The target is 26S proteasome non-ATPase regulatory subunit 9.

Target sequence: MSDEEARQSGGSSQAGVVTVSDVQELMRRKEEIEAQIKANYDVLESQKGIGMNEPLVDCEGYPRSDVDLYQVRTARHNIICLQNDHKAVMKQVEEALHQLHARDKEKQARDMAEAHKEAMSRKLGQSESQGPPRAFAKVNSISPGSPASIAGLQVDDEIVEFGSVNTQNFQSLHNIGSVVQHSEGKPLNVTVIRRGEKHQLRLVPTRWAGKGLLGCNIIPLQR

Starting binder: SKEIRRLIKKIRRKIKKLTNKGLKSEMKQMLKEIIKMMGNLSDKFIIMLLKELEKQMEEDKKVFD

This is the structural model for those sequences.
Amino acid sequence: MSDEEARQSGGSSQAGVVTVSDVQELMRRKEEIEAQIKANYDVLESQKGIGMNEPLVDCEGYPRSDVDLYQVRTARHNIICLQNDHKAVMKQVEEALHQLHARDKEKQARDMAEAHKEAMSRKLGQSESQGPPRAFAKVNSISPGSPASIAGLQVDDEIVEFGSVNTQNFQSLHNIGSVVQHSEGKPLNVTVIRRGEKHQLRLVPTRWAGKGLLGCNIIPLQR
Amino acid sequence: SKEIRRLIKKIRRKIKKLTNKGLKSEMKQMLKEIIKMMGNLSDKFIIMLLKELEKQMEEDKKVFD
Repeated sequence: MSDEEARQSGGSSQAGVVTVSDVQELMRRKEEIEAQIKANYDVLESQKGIGMNEPLVDCEGYPRSDVDLYQVRTARHNIICLQNDHKAVMKQVEEALHQLHARDKEKQARDMAEAHKEAMSRKLGQSESQGPPRAFAKVNSISPGSPASIAGLQVDDEIVEFGSVNTQNFQSLHNIGSVVQHSEGKPLNVTVIRRGEKHQLRLVPTRWAGKGLLGCNIIPLQR
Repeated sequence: SKEIRRLIKKIRRKIKKLTNKGLKSEMKQMLKEIIKMMGNLSDKFIIMLLKELEKQMEEDKKVFD
């Protein structure tokens, strides 16, 4: 079982799409590795500035007594392992950046449409048996005459489902933006909590007299 | 670098023109995080991240704004 399986499959891997947030997370991991490398070199510096390759015996062949051999060996080992981890993370960053540059609009659109259909089918089969999931966003305002208004969205609605986007895979408004952009003219299931009650709405993103495809302001809920 | 400064200034101006409060706040936060990375990535990678953020903002503007 690979380390990559520790992540939930529905979140950042929507149809294989890499986001800016994914790269930011990898870069934070890189910083942690670099800090650990520095800490281990600081240990070597505290041990007479010993390097990675200097002998651990004196001129007579006895173990050196002027350094802590356990700390030196441990730090050297950690540095080697961390340098390998650093190379792996940098490769992951490079691959993620290349994927961000890749323009596979057709694949992304197809994968999002398939996820949308699966979410709709699954919702119909399970909607009665589950309590409300935690909301990930809130409606802040609604423009009259907009697709959001026609769908029945109201100010202060707390969104728990927006097409294929749910609490478990939501990262940012871009997730909603992508689903909407690829669903223009097609109904999306939108589920909200309003005054403690669950409301299931159908929203059809479309051009209208105002701006955008929705006509509402959505604010992510921060946890 | 000069290119990075120019891109940041351009992106800040585009964010200021956004009318959707949620999108505007989110783009500001993402730009701030990229700026924090400047000491940790080469200029080439920072430029790529800034260009990708600008692309993402323009796509989301069509939906929200």

All structures and outcomes here are model predictions, not experimental results.

The first candidate makes the binder substitutions N20G/E59A/D60E. N20 hydrogen-bonds to the backbone of target C216, D60 to target H174, and E59 only grazes H174 and Q181. Predicted binding is weaker, and the model cannot place the binder reliably. Glycine removes one hydrogen-bonding side chain and the longer glutamate may misalign another, though the effects cannot be separated. The starting design remains the reference, the best so far.

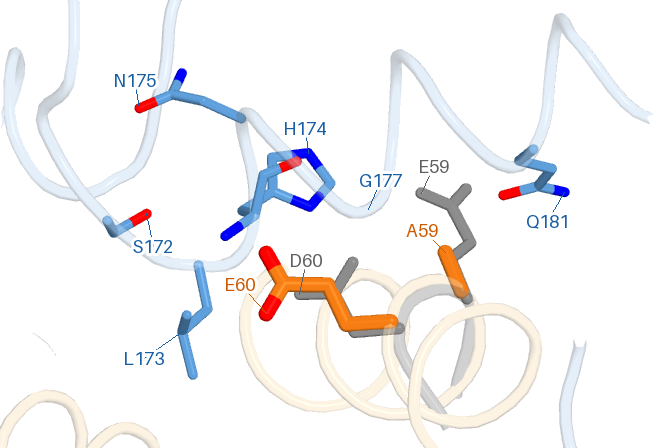
D60E and E59A overlaid on the reference pose near target H174 and Q181, with old side chains gray, new ones orange and target residues blue. Here and below, any dashes link polar atoms that lie close in one sampled model; the text counts only contacts that most of the models share.

Next is K21P/N40T. Binder K21 brushes target N217 and I219, while N40 hydrogen-bonds to target E31. Predicted affinity is essentially unchanged, so the reference stays. P21 rests against N217, and T40 trades the hydrogen bond for contact with target M27 and K30, apparently an even exchange.

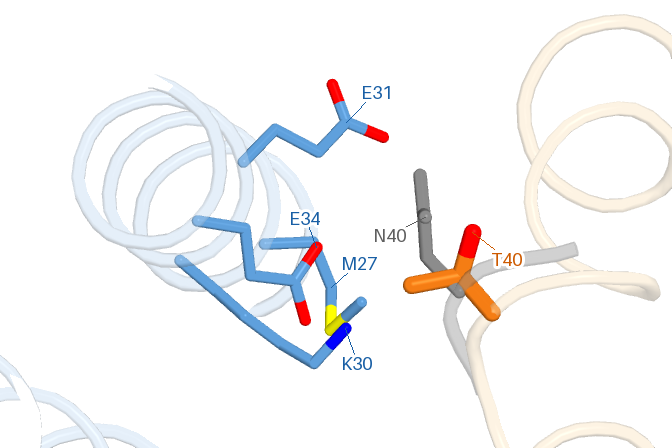
N40T beside target M27, K30 and E31.

Q56R/E59K/D65E alters the binder's C-terminal end, where Q56 lies against target H174, E59 skims H174 and Q181, and D65 skims K211 and G212. This candidate is a poorer predicted binder, with no dependable pose. Two new positive charges near H174 may be unwelcome, but no contacts are available to confirm that.

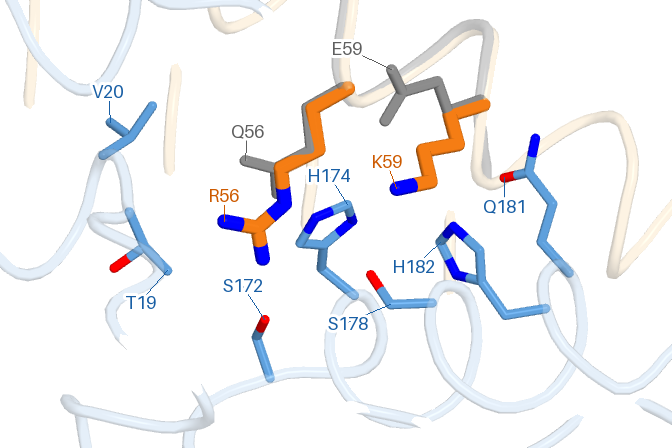
Q56R and E59K overlaid on the reference pose near target V20, H174 and Q181.

N40D, on its own, replaces the binder amide that hydrogen-bonds to target E31. Predicted affinity rises, and this becomes the reference. D40 contacts target M27 and forms a salt bridge with K30, although it sits near the like-charged E31. Threonine reached M27 and K30 with no net gain, so the charge pairing is the likely advantage. Binder M30 and E33 also gain contacts with target V20 and Q24, respectively.

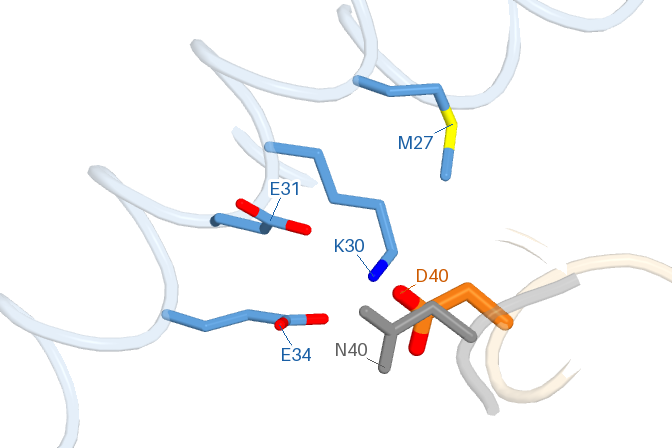
N40D with target M27, K30, E31 and E34.

In K21R/M30N/F45L, the outgoing K21 lightly touches target N217 and I219, M30 covers V20 and bonds through its backbone to Q24, and F45 leans on L97. The predicted effect is negative. The R21 backbone bonds to N217 and L45 keeps the L97 contact, while N30 adds a bond to Q24 but leaves V20. Losing that nonpolar cover plausibly costs more than the hydrogen bonds return.

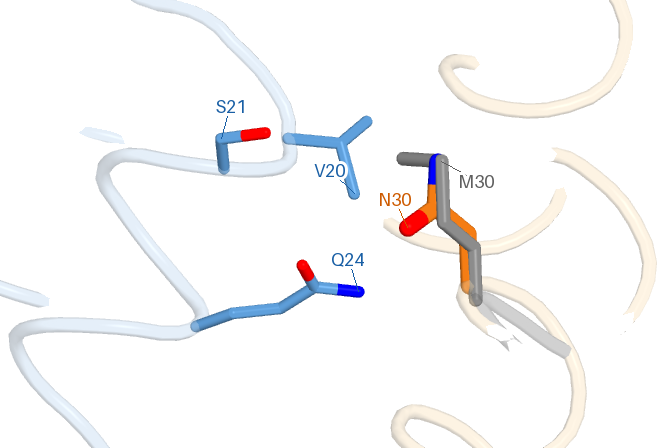
M30N next to target V20, S21 and Q24.

D40T/E52K/E59D changes the binder's salt bridge to target K30, the glutamate lying across target V20 and L100, and the peripheral E59. The candidate is expected to be a weaker binder, and its placement is uncertain. Threonine cannot supply the charge pair, and reversing the charge at 52 may add to the cost.

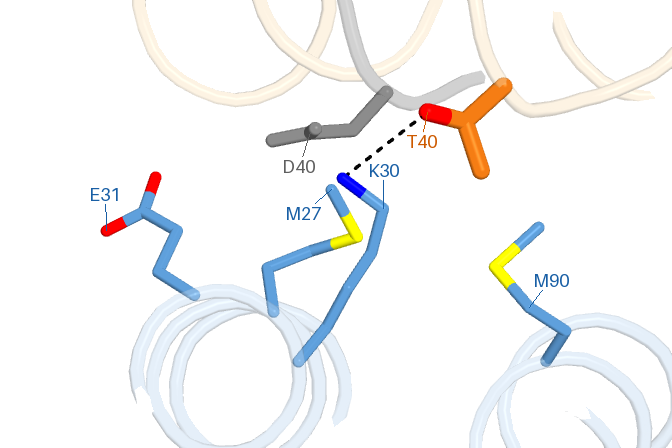
D40T near target M27, K30 and E31.

K21S/I34V/F45S shrinks three binder side chains: K21 at the edge of target N217 and I219, I34 just reaching V20 and Q24, and F45 against L97. Predicted binding is stronger, and all three carry forward. S21 hydrogen-bonds to N217, V34 stays marginal, and S45 hardly reaches L97; binder E33 loses its bond to Q24. The serine's new bond is a plausible contributor, and an aromatic ring at 45 appears dispensable.

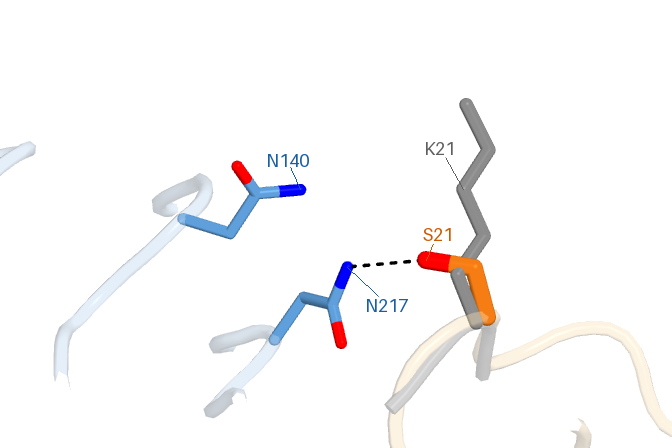
K21S with target N140 and N217.

Q56E puts a charge on the binder glutamine that rests against target H174. Predicted affinity holds about level, and the substitution is not kept. E56 retains H174, adds target T19 and V20, and hydrogen-bonds to the V20 backbone. The cost of partly burying a carboxylate may offset those extra contacts.

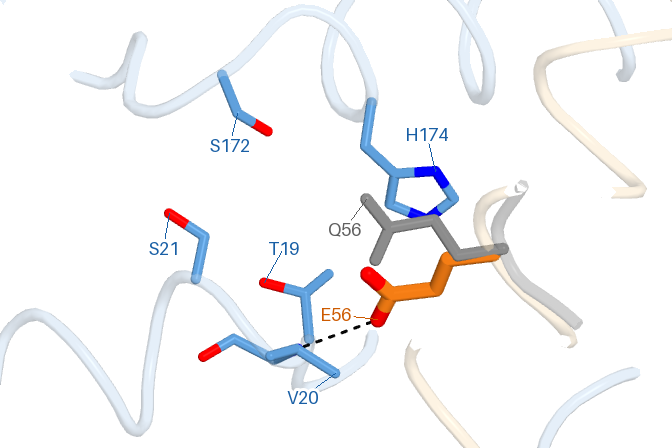
Q56E among target T19, V20 and H174.

Then comes E26V/L49E/K62N. Binder E26 contacts target S172 and bonds to the L173 backbone, L49 sits against V20 and V23, and K62 brushes Q181, G212 and L213. Predicted affinity falls sharply, leaving no trustworthy pose. Valine cannot make the glutamate's hydrogen bond, and E49 would push a charge into a nonpolar patch. Either could be responsible.

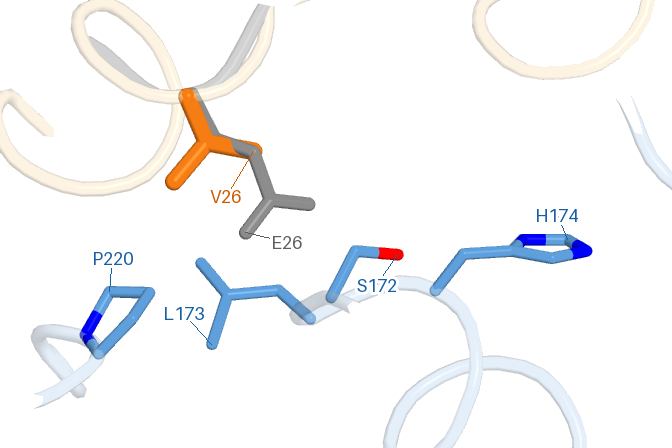
E26V overlaid on the reference pose beside target S172 and L173.

S21G/E33D/D60P replaces three polar partners: binder S21 bonds to target N217, E33 forms a salt bridge with R28, and D60 bonds to H174. This is a much poorer predicted binder, and the model settles on no clear arrangement. All three interactions are at risk, and proline probably also distorts the binder's third helix.

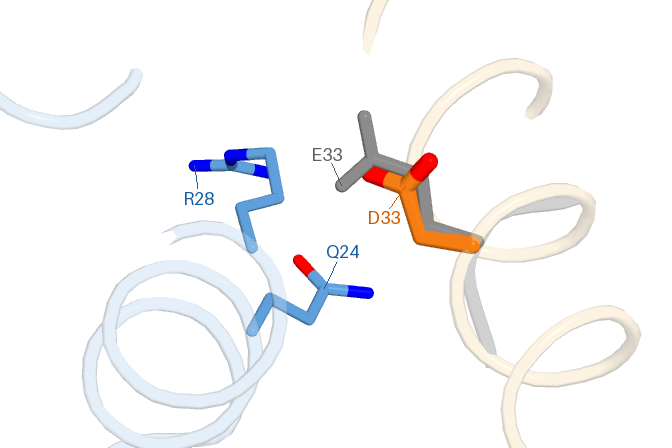
E33D overlaid on the reference pose near target Q24 and R28.

With Q29R/M48K/Q56E, binder Q29 has no stable partner, M48 lies against target H101, and Q56 against H174. The predicted effect is positive, making this the new reference. R29 grazes target Q171 and S172, K48 keeps H101, E56 again reaches T19 and V20, and binder S45 settles against L97. Since Q56E alone was neutral, the gain probably needs at least one of the other substitutions, though the contacts do not show which.

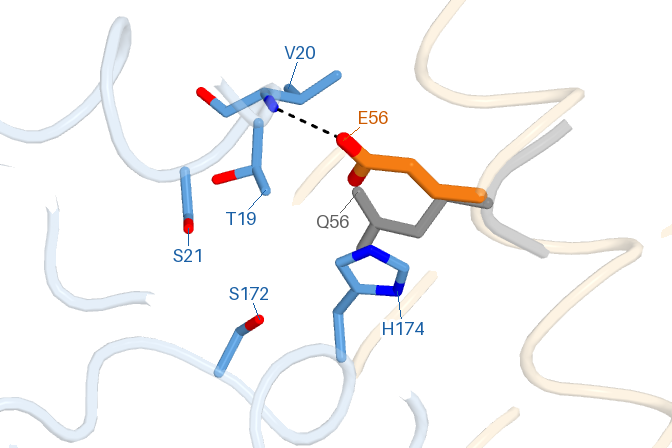
Q56E with target T19, V20, S21 and H174.

K17R/G39R/L49T changes two binder residues without lasting target contacts, plus L49, now nestled among target V23, L97 and L100. Predicted binding is far weaker, with no reliable placement. The shorter, more polar threonine is the natural suspect, although either arginine could act indirectly.

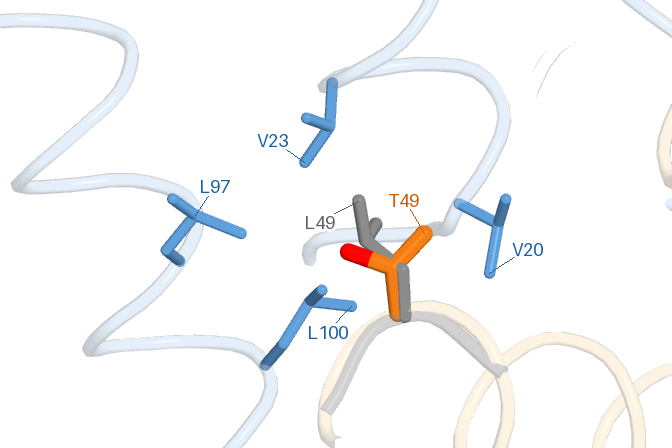
L49T overlaid on the reference pose among target V23, L97 and L100.

S21P/L49T pairs the same leucine substitution with removal of the binder hydroxyl that bonds to target N217. Predicted affinity again falls steeply, and the pose is unresolved. Proline at 21 was tolerated in an earlier background, which points toward L49T, but the lost serine bond may matter too.

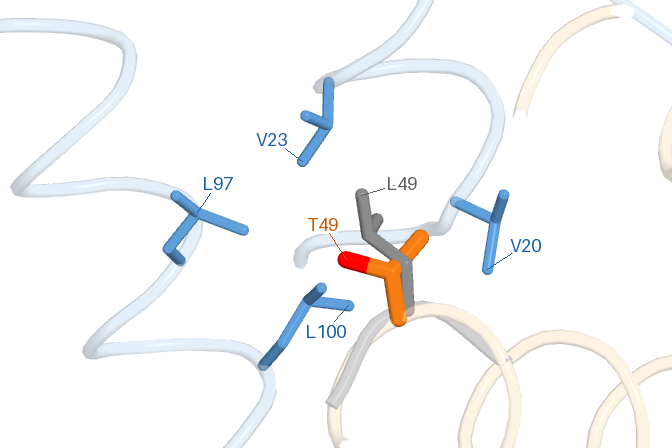
L49T superimposed on the reference pose, facing target V20, V23, L97 and L100.

In K16R/S21P/E56Q, binder K16 has no regular partner, S21 bonds to target N217, and E56 spans T19, V20 and H174. The candidate is expected to be a much weaker binder. R16 stays clear of the target, P21 touches N217 without the hydrogen bond, and Q56 keeps only H174. Several contacts elsewhere disappear, including a salt bridge from binder K36 to target E31. Proline at 21 and glutamine at 56 were each acceptable before, so their cost seems to depend on the combination or the background.

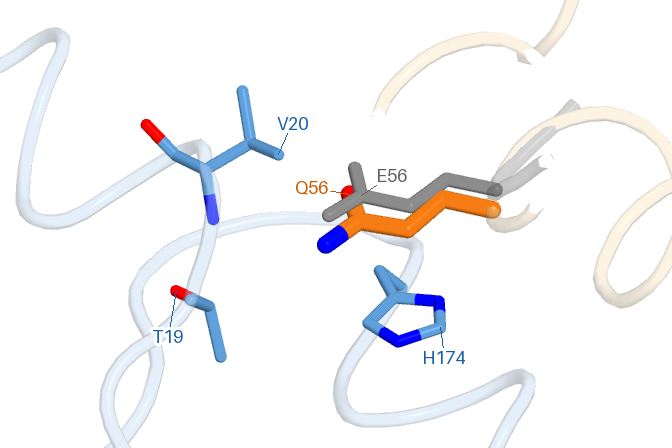
E56Q beside target T19, V20 and H174.

L23F/L49T enlarges binder L23, which just reaches target L173, and shortens L49 in its pocket of V23, L97 and L100. The predicted effect is strongly negative. F23 lightly touches L173 and I218, while T49 leaves its nonpolar partners and hydrogen-bonds to target H101. Polar bonds seem a poor substitute for filling that pocket.

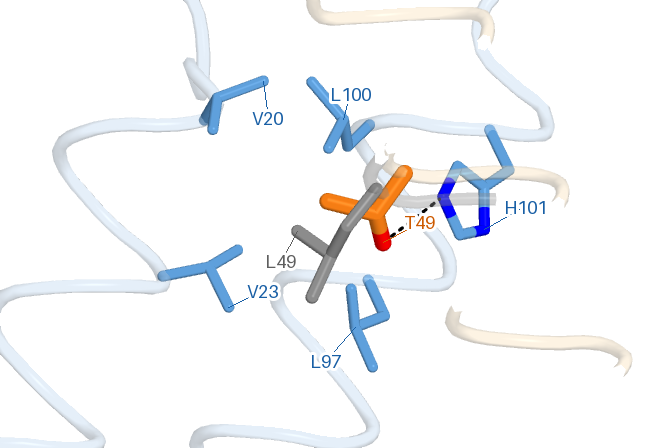
L49T with target V23, L97, L100 and H101.

E26L/L41D swaps polarity at two binder sites: E26, against target S172 and L173, and the loop residue L41, against M27 and L97. Predicted binding is much weaker, and no convincing pose emerges. Aspartate would face nonpolar side chains, while leucine at 26, like valine, cannot hydrogen-bond through its side chain. Neither effect is isolated.

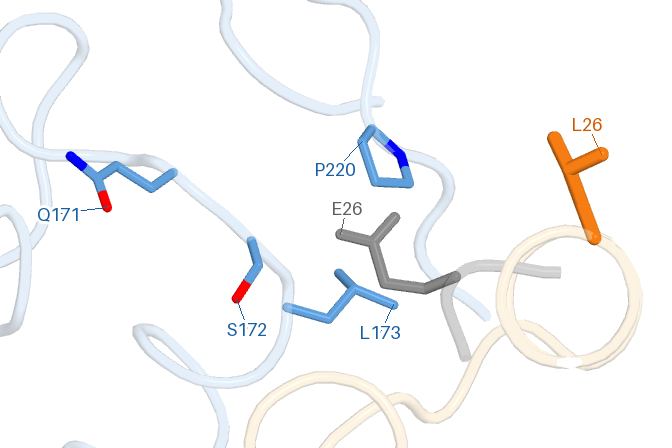
E26L overlaid on the reference pose near target S172, L173 and P220.

V63L adds a single carbon. Binder V63 fits among target G177, V180, Q181 and L214, and shares a backbone hydrogen bond with L213. Predicted affinity drops dramatically. Of those partners, L63 keeps only G177, and binder N20, S21 and G22 lose their bonds to the target strand at C216 and N217. New contacts from binder E26 to target P220 and from E52 to K105 do not compensate. Leucine probably cannot fit the valine's pocket and shifts the binder.

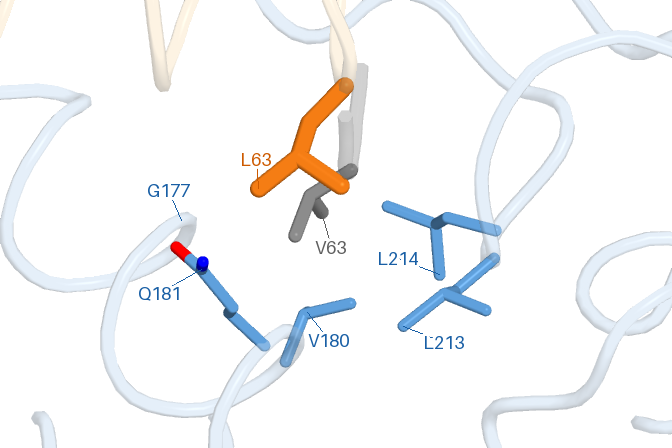
V63L among target G177, V180, Q181 and L214.

L23F/K55R changes binder L23, at the fringe of target L173, and K55, which has no consistent partner. It is a better predicted binder and becomes the reference. F23 still only grazes L173, and R55 lies near the like-charged target K105, so these contacts do not explain the gain. The result does strengthen the case that L49T caused the loss in L23F/L49T.

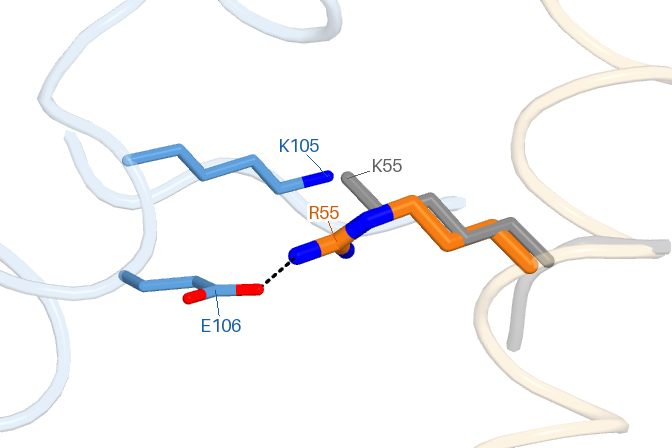
K55R near target K105 and E106.

That candidate is the best overall, with a confidently modelled interface and far stronger predicted binding than the start. It carries K21S/L23F/Q29R/I34V/N40D/F45S/M48K/K55R/Q56E.

Final binder: SKEIRRLIKKIRRKIKKLTNSGFKSEMKRMLKEVIKMMGDLSDKSIIKLLKELEREMEEDKKVFD

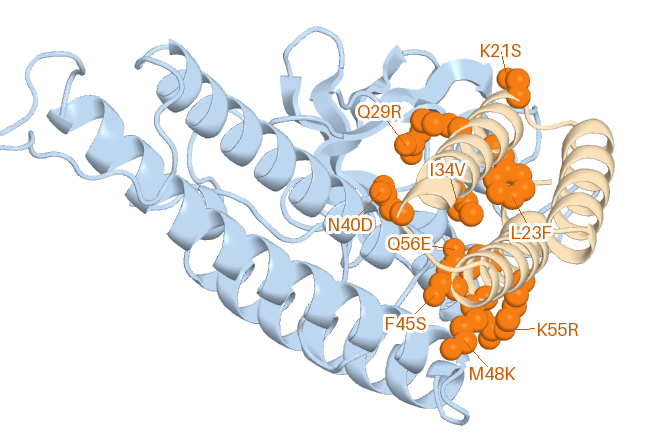
The final complex, with the target pale blue, the binder pale orange and the changed side chains as orange spheres.

For this target, the predictions favor closely fitted nonpolar side chains in two places. Binder V63 and the untested F64 occupy the surface formed by target L173, I176, G177, V180 and L214. Binder L49 fills the patch of V23, L97 and L100, with M30, M37 and L41 covering target V20 and M27 nearby.

Around these, the predictions favor short polar residues at binder 20 and 21 to bond with target C216 and N217, and an aspartate at 40 to pair with K30. The best design also has acidic side chains at 26, 52, 56 and 60, facing target L173, K105, the V20 backbone and H174, though the evidence for these comes mostly from combined substitutions. Positions 45 and 48 accept polar residues.

The clearest things to avoid are leucine in place of valine at 63 and a polar residue at 49. Nonpolar residues at 26, aspartate at 41, proline at 60 and positive charges at 52, 56 or 59 also warrant caution, since they appear only in poorer predicted binders, always alongside other substitutions.